The target is a bacterial methylase involved in ubiquinone/menaquinone biosynthesis.

Here is its sequence, which may cover just one domain: MSKMKFPLPWQYDEFQQVGKDYGIPTEVEVYDSSHADFRDIEKESNAVLDLLNLKTNDVVIDFGAGTGTFAIQAAIRGLKVYAVDVSPTMLEYAKTKAAQAGVSNITFCHGGFLSYEHPDESVDAITTTFAFHHLPDFWKGIALGRMNRMLKPGGQFYIHDVIIQGRHAVDNIAAFIEKQAAAGGDFLREDAEGHFRDEFSTYDWIFEGLLSRNGFTITSQQIEDGVMGTYLCSKGTPKNKISKTFVRSDGSTE

And here is our starting nanobody, numbered sequentially along the chain: EVQLVESGGGVVQPGGSLRLSCAASGFFVIIATLYWYRQAAGIERELIASISRNGRTKYVDSVKGRFTISRDNSENTMYLQMNSLRAEDTGLYYCAARIDTVLGRLSLYWGQGTLVTVSS

Predicted structure:
């Protein structure tokens, strides 16, 4: 085990953002919870919670908590939630939403994958959605090791993010970008192009190697359109049966 | 560059009507959730109406039944039809747009505001 203390003098600065967003929320009074938008994100969050099948008082860390929708839904289910984000603005907004929803079982933490500290083997599940691609692959490995240590034996790790299927990668990325352009014109085209140019999304076989070398077993996986990955993992070897076999986009089975 | 430009504000008598417009550029309004806010002098900006990507609308109680939010995707413009105006509707009216991309990016944009004065 390394004796070096983090943060290292050469550590990746996870508190910077890559790419230029078209405005970052600067006012905490912005109403972003239209019932339609809130319900869609709420439905997605509840699907993740159903998949994790956690019990009241189980402990969850959400990395990249954003506006807090997942953390709030988890708290409504009686979970002990740690909502971690590198953005103080997002955390203040999420705190306001949680107060308005009447939930108090969320701890809001300024930090990220490389800086947030939590006791070893104390967490039942860790979730992250659209945050992990901000880390270069070496630092993804460091982050996975840190998260693995926080998890109880048999604890779960859920991720939904851009994961590039190796077979037909360039064609799949191009088709995805054209799909975004058809839906939202140049704005969504440029958003998608910027992601693949400037973010650190990587191959499924690289990501899966990082998972296995850091003590995770994949219990379920899917890569939609060759670019949108959803993984459920456990710390160590699961006691239960193996999850579904995945079919590659060309019809082959791995 | 994303921009939102409000227009249609002015002076109107109590009980009158006014239609505000919010012209968008740099994105298609169909991909956004759109909002109208208002700010009276000395008061915090308040949300009054929203229209979701799928067209669902919401209103605060003080304007429900009197105001109608809408959008025209072909003109890339959002509207607020204000009927039965009252003195307390006086204020600076802002449009706003929130865009949540499928890649997880959230962007929020504001207009500069248009003044509505309801005077007897």
């Amino acid at each position: 085990m390394s004796k070096m203390k983090f943060p290292l003098p050469w550590q990746y600065d996870e508190f910077q953002q890559v790419g230029k967003d078209y405005g970052i929320p600067t006012e905490v009074e912005v109403y972003d919870s239209s019932h339609a938008d809130f319900r869609d994100i709420e439905k997605e969050s509840n699907a993740v919670l159903d998949l994790l099948n956690l019990k009241t008082n189980d402990v969850v860390i959400d990395f990249g908590a954003g506006t807090g929708t997942f953390a709030i839904q988890a708290a409504i289910r009686g979970l002990k939630v740690y909502a971690v984000d590198v953005s103080p603005t997002m955390l203040e907004y999420a705190k306001t939403k949680a107060a308005q929803a009447g939930v108090s079982n969320i701890t809001f933490c300024h930090g990220g994958f490389l800086s947030y500290e939590h006791p070893d083997e104390s967490v039942d599940a860790i979730t992250t959605t659209f945050a992990f691609h901000h880390l270069p692959d070496f630092w993804k490995g460091i982050a996975l090791g840190r998260m693995n240590r926080m998890l109880k034996p048999g604890g779960q790790f859920y991720i939904h993010d851009v994961i590039i299927q190796g077979r037909h990668a360039v064609d799949n990325i191009a088709a995805f970008i054209e799909k975004q352009a058809a839906a939202g014109g140049d704005f969504l085209r440029e958003d998608a192009e910027g992601h693949f140019r400037d973010e650190f999304s990587t191959y499924d076989w690289i990501f899966e190697g990082l998972l296995s070398r850091n003590g995770f077993t994949i219990t379920s996986q899917q890569i939609e359109d060759g670019v949108m990955g959803t993984y459920l993992c456990s710390k160590g070897t699961p006691k239960n049966k193996i999850s579904k076999t995945f079919v590659r986009s060309d019809g082959s089975t791995e | 560059e994303v921009q939102l430009v409000e227009s249609g504000g002015g002076v109107v008598q109590p009980g009158g009507s006014l239609r505000l417009s919010c012209a968008a550029s740099g994105f298609f309004v169909i991909i956004a959730t759109l909002y109208w806010y208002r700010q009276a002098a000395g008061i915090e900006r308040e949300l009054i109406a929203s229209i979701s990507r799928n067209g669902r609308t919401k209103y605060v109680d003080s304007v429900k039944g009197r105001f109608t939010i809408s959008r025209d995707n072909s003109e890339n413009t959002m509207y607020l039809q204000m009927n039965s105006l009252r003195a307390e509707d006086t204020g600076l009216y802002y449009c706003a747009a929130r865009i949540d991309t499928v890649l997880g990016r959230l962007s929020l944009y504001w207009g500069q505001g248009t003044l509505v004065t309801v005077s007897s």

Every structure and every change in binding I describe is a prediction, and none is a measurement.

We begin with two replacements in the binder, Y to I at position 35 in CDR1 and S to V at position 107 in CDR3. What happens to predicted binding is that it stays roughly put. Y35 only grazes the target's Y31, D32 and D37, and isoleucine holds no contact there. V107, unlike the serine, rests against the target's F187, as does our T101 now. These new contacts bring no clear advantage, so the start remains the current lead.

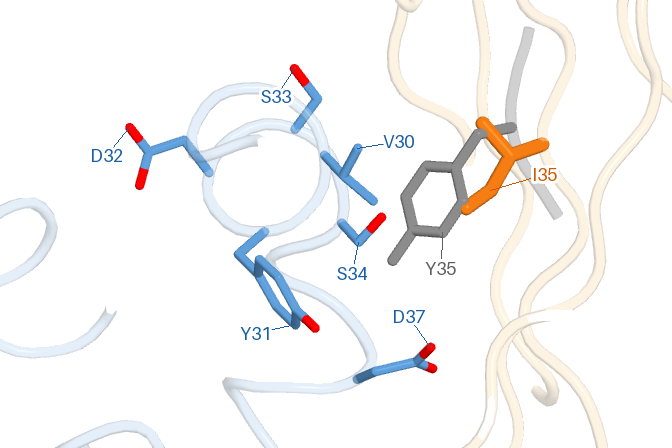
Y to I at position 35, with the old side chain gray, the new one orange, and target residues, including Y31, D32 and D37, blue. Here and below, any dashes link polar atoms that lie close in one sampled model; the text goes by what most predictions agree on, which may be fewer bonds.

Now take Y to N at position 35 with S to I at position 107. The flag here is a predicted affinity gain. Again position 35 gives up its light contacts and position 107 reaches the target's F187, while our T101 leaves the target's L188. Isoleucine may cover the ring better than valine, or asparagine may suit position 35 better; the contacts don't settle it. We carry both replacements forward.

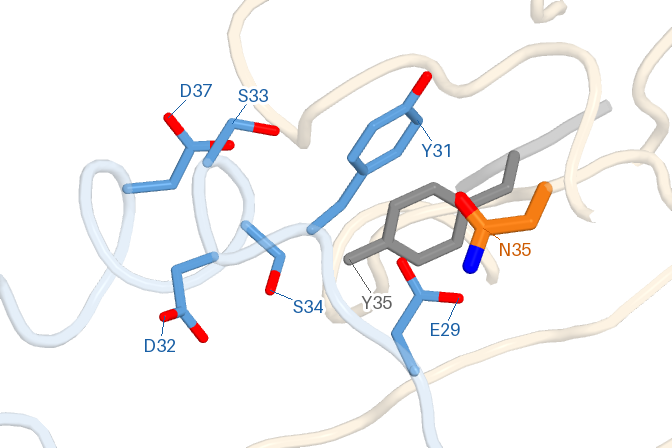
Y to N at position 35, near the target's Y31, D32 and D37.

Within CDR3, we try T to F at position 101 and L to P at position 103. Next to the current lead, this variant is predicted to bind far worse. In the lead, T101 lies against the target's D191, and L103 nestles among its F176, A192, H195 and M228. The variant cannot be placed reliably. Plausibly, a bulky ring crowds the site, or proline distorts the loop while removing leucine's hydrophobic reach.

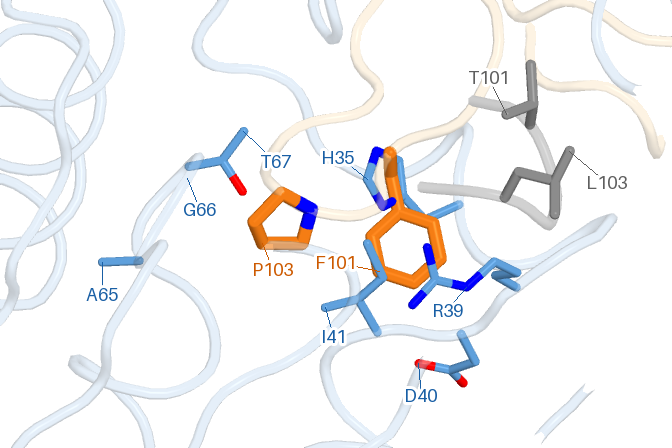
T to F at position 101 and L to P at position 103, overlaid on the lead's pose, with the target's H35, R39, I41 and T67.

We evaluate F to Y at position 28, in CDR1, with R to K at position 105, in CDR3, and the pair neither helps nor hurts modelled binding. F28 lies on the target's G184 and G185, whereas tyrosine only brushes G184. Lysine keeps arginine's salt bridge to the target's D191, which suggests either positive side chain can serve. The lead stands.

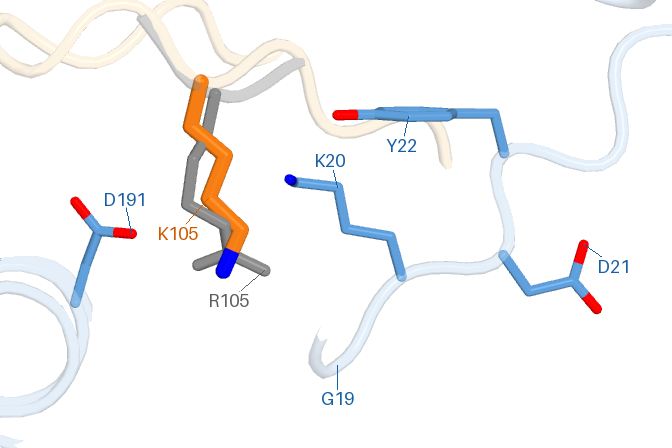
R to K at position 105, with the target's D21, Y22 and D191.

What happens with F to I at position 28 and S to A at position 52? Predicted binding goes up. Isoleucine keeps contact with the target's G184 and lets go of G185. In CDR2, serine skims the target's S33 and D37, and alanine skims only D37. Those thinner contacts don't explain the gain, and we can't credit either replacement alone. Both join the lead.

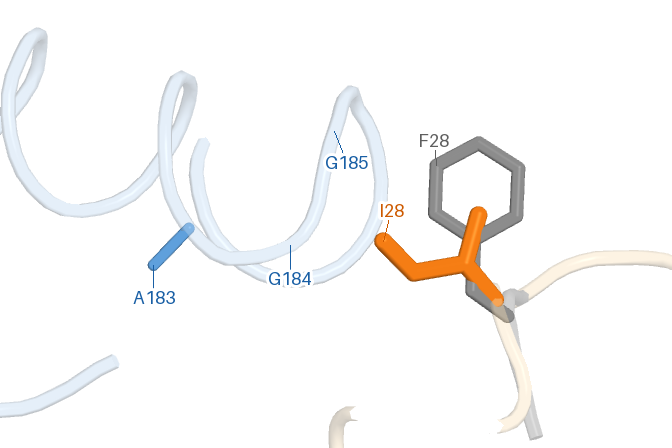
F to I at position 28, beside the target's A183, G184 and G185.

Next come I to T at position 28 and L to G at position 106. These are flagged for a large predicted affinity loss. In the lead, I28 meets the target's G184, and L106, in CDR3, meets its I24. The variant has no dependable docking arrangement. Both replacements remove hydrophobic surface, and glycine may also loosen the loop. We keep neither.

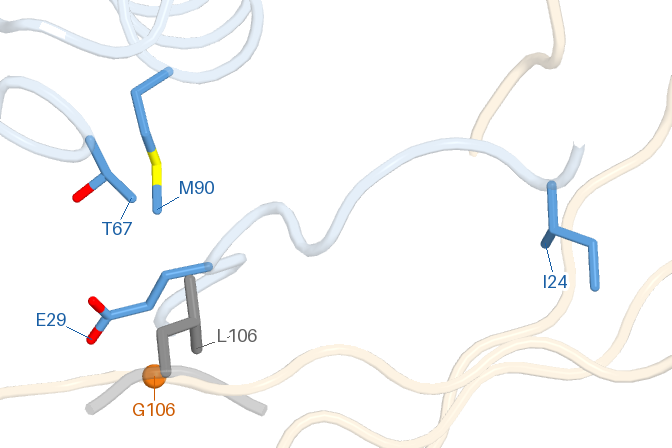
L to G at position 106, with the target's I24, E29, T67 and M90.

Consider I to S at position 107 with L to F at position 108. Against the current lead, this variant is expected to bind better. Serine gives up the contact with the target's F187. But where leucine touches the target's P25, phenylalanine spreads across G23, I24 and P25. The binder shifts, and its T101 regains the target's L188. Aromatic rings often sit well against proline, so the broader contact may outweigh the loss next door. This becomes our lead.

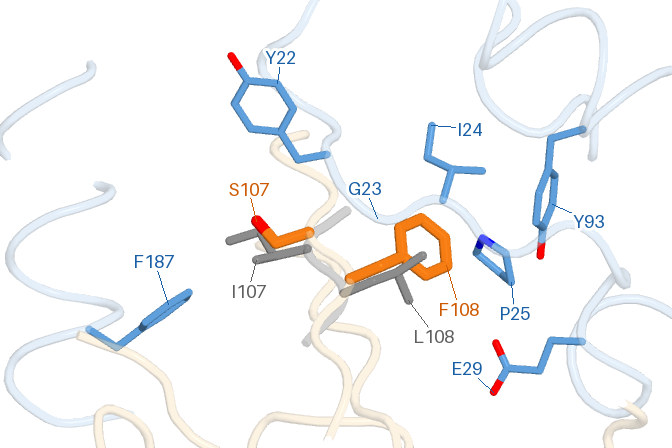
I to S at position 107 and L to F at position 108, with the target's G23, I24, P25 and F187.

We test G to Q at position 104 with L to N at position 106, and together they hurt predicted binding badly. Glutamine presses on the target's F130, which glycine hardly reaches. L106, which in this lead rests on the target's M90, becomes an asparagine that just grazes its Y22. The binder moves, our F108 loses the target's I24, and our W110 loses its P25. Perhaps position 106 needs a hydrophobic side chain, or the loop needs glycine's flexibility at 104.

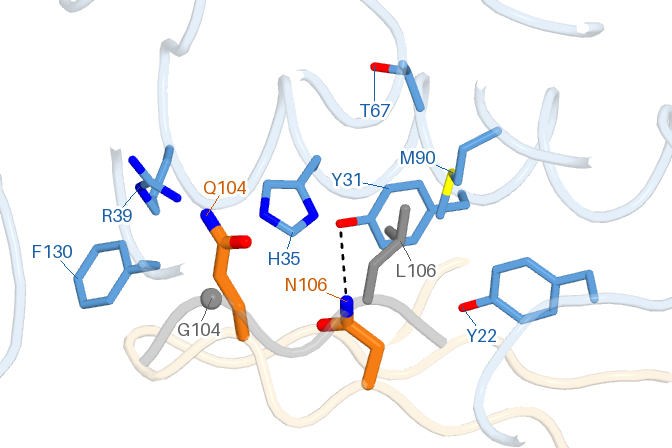
G to Q at position 104 and L to N at position 106, with the target's Y22, M90 and F130.

With I to F at position 28 and F to A at position 108, computed binding goes down. F28 recovers the target's G185, but alanine scarcely reaches the target's G23, I24 and P25. The binder repositions, and its W110 also leaves that proline. Our K58 and R98 pick up the target's S33 and Y31, respectively, apparently too little to make up for the missing ring.

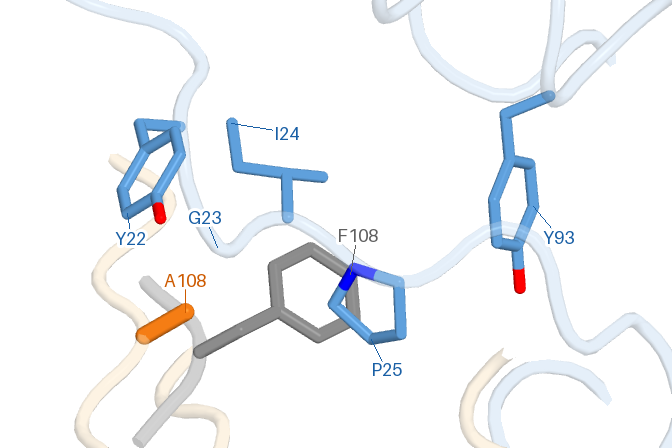
F to A at position 108, with the target's G23, I24 and P25.

Now we have R to S at position 56, in CDR2, and D to E at position 100, in CDR3. The flag reads little change in predicted affinity. Serine drops a faint contact with the target's D37. The longer glutamate firms up contact with the target's I41 and forms a salt bridge to its R39, but also approaches its negatively charged D37. Attraction and repulsion may cancel, even with our R53 newly engaging the target's A36 and D37. The lead is unchanged.

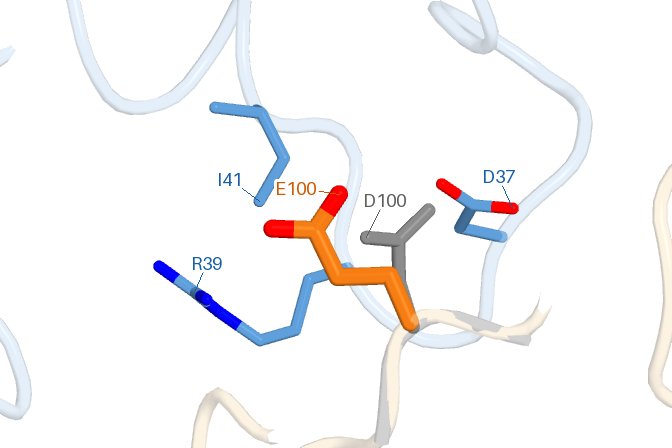
D to E at position 100, with the target's D37, R39 and I41.

Take T to Y at position 33, in CDR1, and I to L at position 99, in CDR3. Beside the current lead, the variant is modelled as a much poorer binder. T33 has no stable contact, and tyrosine merely brushes the target's E29, Y31, D32 and S33. Position 99 stays on the target's F187, but the binder shifts, and its I31 slides from F187 to G184. Added bulk or altered branching may be disturbing the fit around that ring.

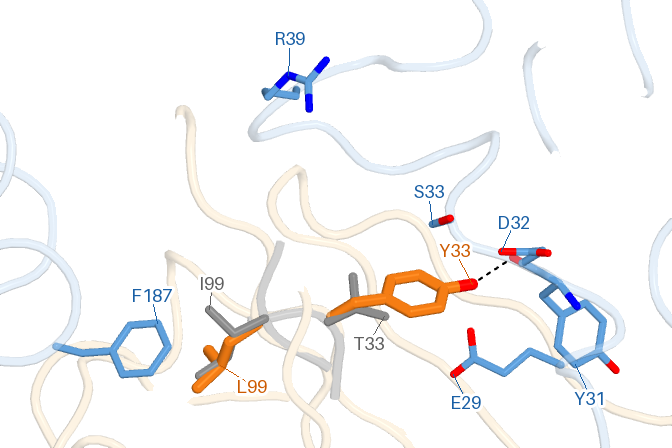
T to Y at position 33 and I to L at position 99, with the target's Y31, D32 and F187.

We evaluate T to I at position 101 with F to L at position 108, which sharply hurts predicted binding. In the lead, T101 touches the target's L188 and hydrogen-bonds to its D191, while F108 covers its G23 through P25. No trustworthy pose emerges for the variant. Isoleucine has no hydroxyl and leucine no ring, so two anchoring points may weaken at once.

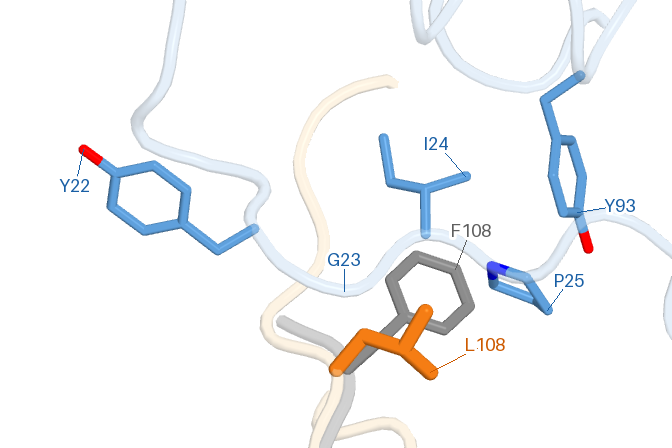
F to L at position 108, overlaid on the lead's pose, with the target's G23, I24 and P25.

What about N to Y at position 35 and V to T at position 102? Expected binding holds about level. Tyrosine grazes the target's E29, where asparagine has no lasting contact. In CDR3, threonine trades valine's contact with the target's F176 for a hydrogen bond to its Q180, possibly an even exchange between similar shapes. Our F108 also loses the target's G23. We stay with the lead.

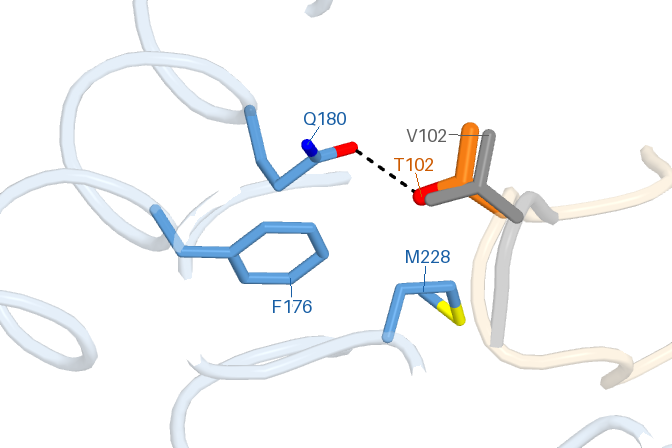
V to T at position 102, with the target's F176, Q180 and M228.

For F to R at position 27, in CDR1, and Y to F at position 109, in CDR3, the flag is a predicted affinity loss. Both original rings lean on the target's F187. F109 still does, but arginine instead hydrogen-bonds to the backbone of the target's A182. The binder shifts, moving its I28 from the target's G184 to F187. A polar bond may be poor compensation for the lost aromatic contact.

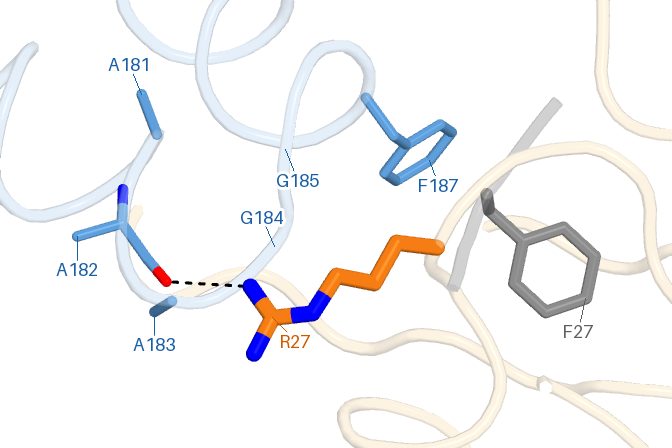
F to R at position 27, with the target's A182, G184 and F187.

Here are N to D at position 35 and Y to W at position 109. Compared with the current lead, this variant is predicted to bind worse. Position 35 still holds no target contact, position 109 stays on the target's F187, and our framework L47 gains the target's Y31. The contacts leave this decline unexplained.

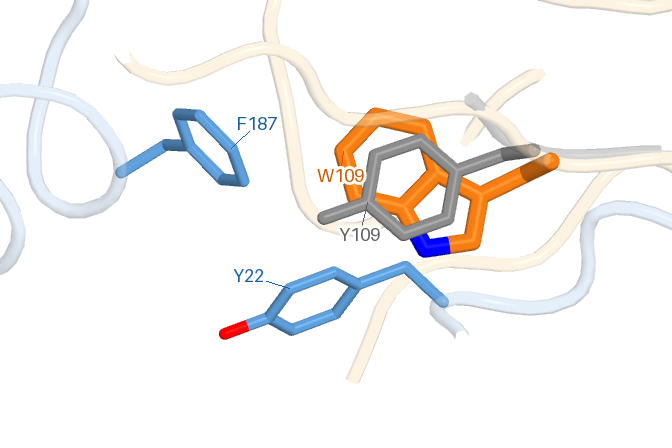
Y to W at position 109, with the target's Y22 and F187.

We assess G to I at position 26, in CDR1, with R to S at position 56, and the pair hurts computed binding. Isoleucine, like glycine, only skims the target's F187, and serine loses a light touch on its D37. The binder moves: its F27 leaves F187 as its I28 arrives, and its F108 gains a backbone hydrogen bond with the target's Y22. Since S56 also appears in a neutral variant, I suspect the loss of glycine.

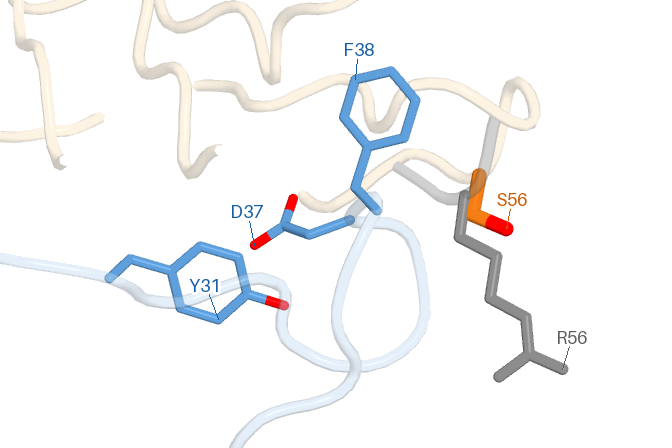
R to S at position 56, with the target's Y31, D37 and F38.

With G to F at position 26 and R to Y at position 98, predicted binding falls steeply. The new phenylalanine settles on the target's D186 and F187, but the binder shifts and its F27 again loses F187. In CDR3, R98's hydrogen bond to the target's Y93 gives way to glancing contacts with its D37 and T67. Either disruption could contribute.

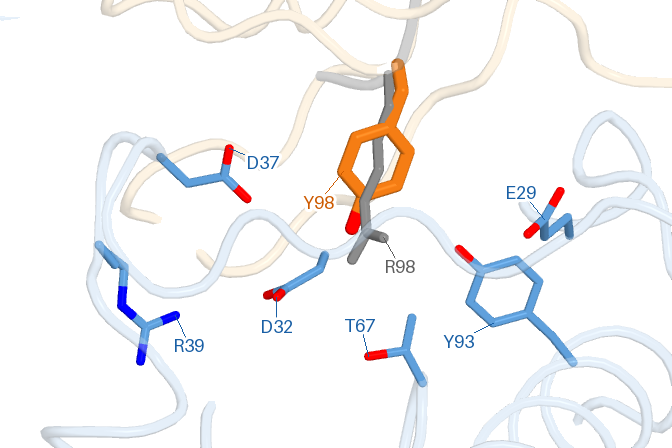
R to Y at position 98, with the target's D37, T67 and Y93.

So the best design is the lead carrying I28, N35, A52 and F108, with position 107 back at serine. It is predicted to bind far better than the start, with moderate confidence in the modelled interface.

Here is its sequence: EVQLVESGGGVVQPGGSLRLSCAASGFIVIIATLNWYRQAAGIERELIASIARNGRTKYVDSVKGRFTISRDNSENTMYLQMNSLRAEDTGLYYCAARIDTVLGRLSFYWGQGTLVTVSS

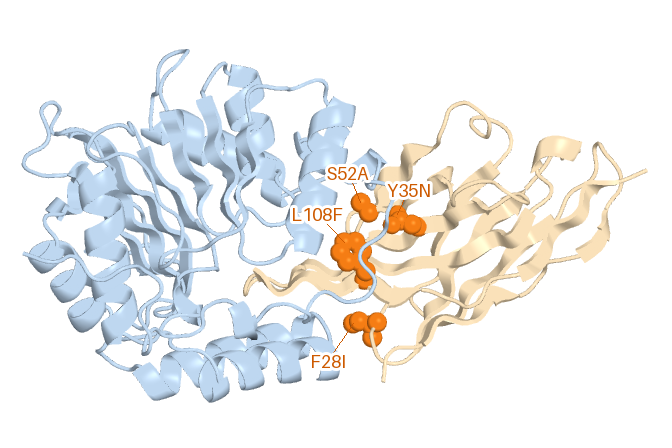
The whole final complex, with the target pale blue, the binder pale orange, and side chains that differ from the start as orange spheres.

What does this target want? Because the replacements come in pairs, single-position lessons are inferences. The predictions favor a hydrophobic collar around the target's F187, made from the binder's V2, F27, I31, I99 and Y109, with I28 nearby. They favor an aromatic ring at binder position 108, across the target's G23 through P25, and leucines at 103 and 106, facing its F176 and M90. For the target's D191, they favor a small hydrogen-bond donor at binder position 101 and a positive charge at 105, while position 102 appears to accept valine or threonine.

They argue against replacing the binder's glycines at 26 and 104 with larger residues, adding bulk at 33 or 101, and making its hydrophobic anchors at 27, 103, 106 and 108 small or polar. Above all, they disfavor new contacts that come at the expense of those anchors.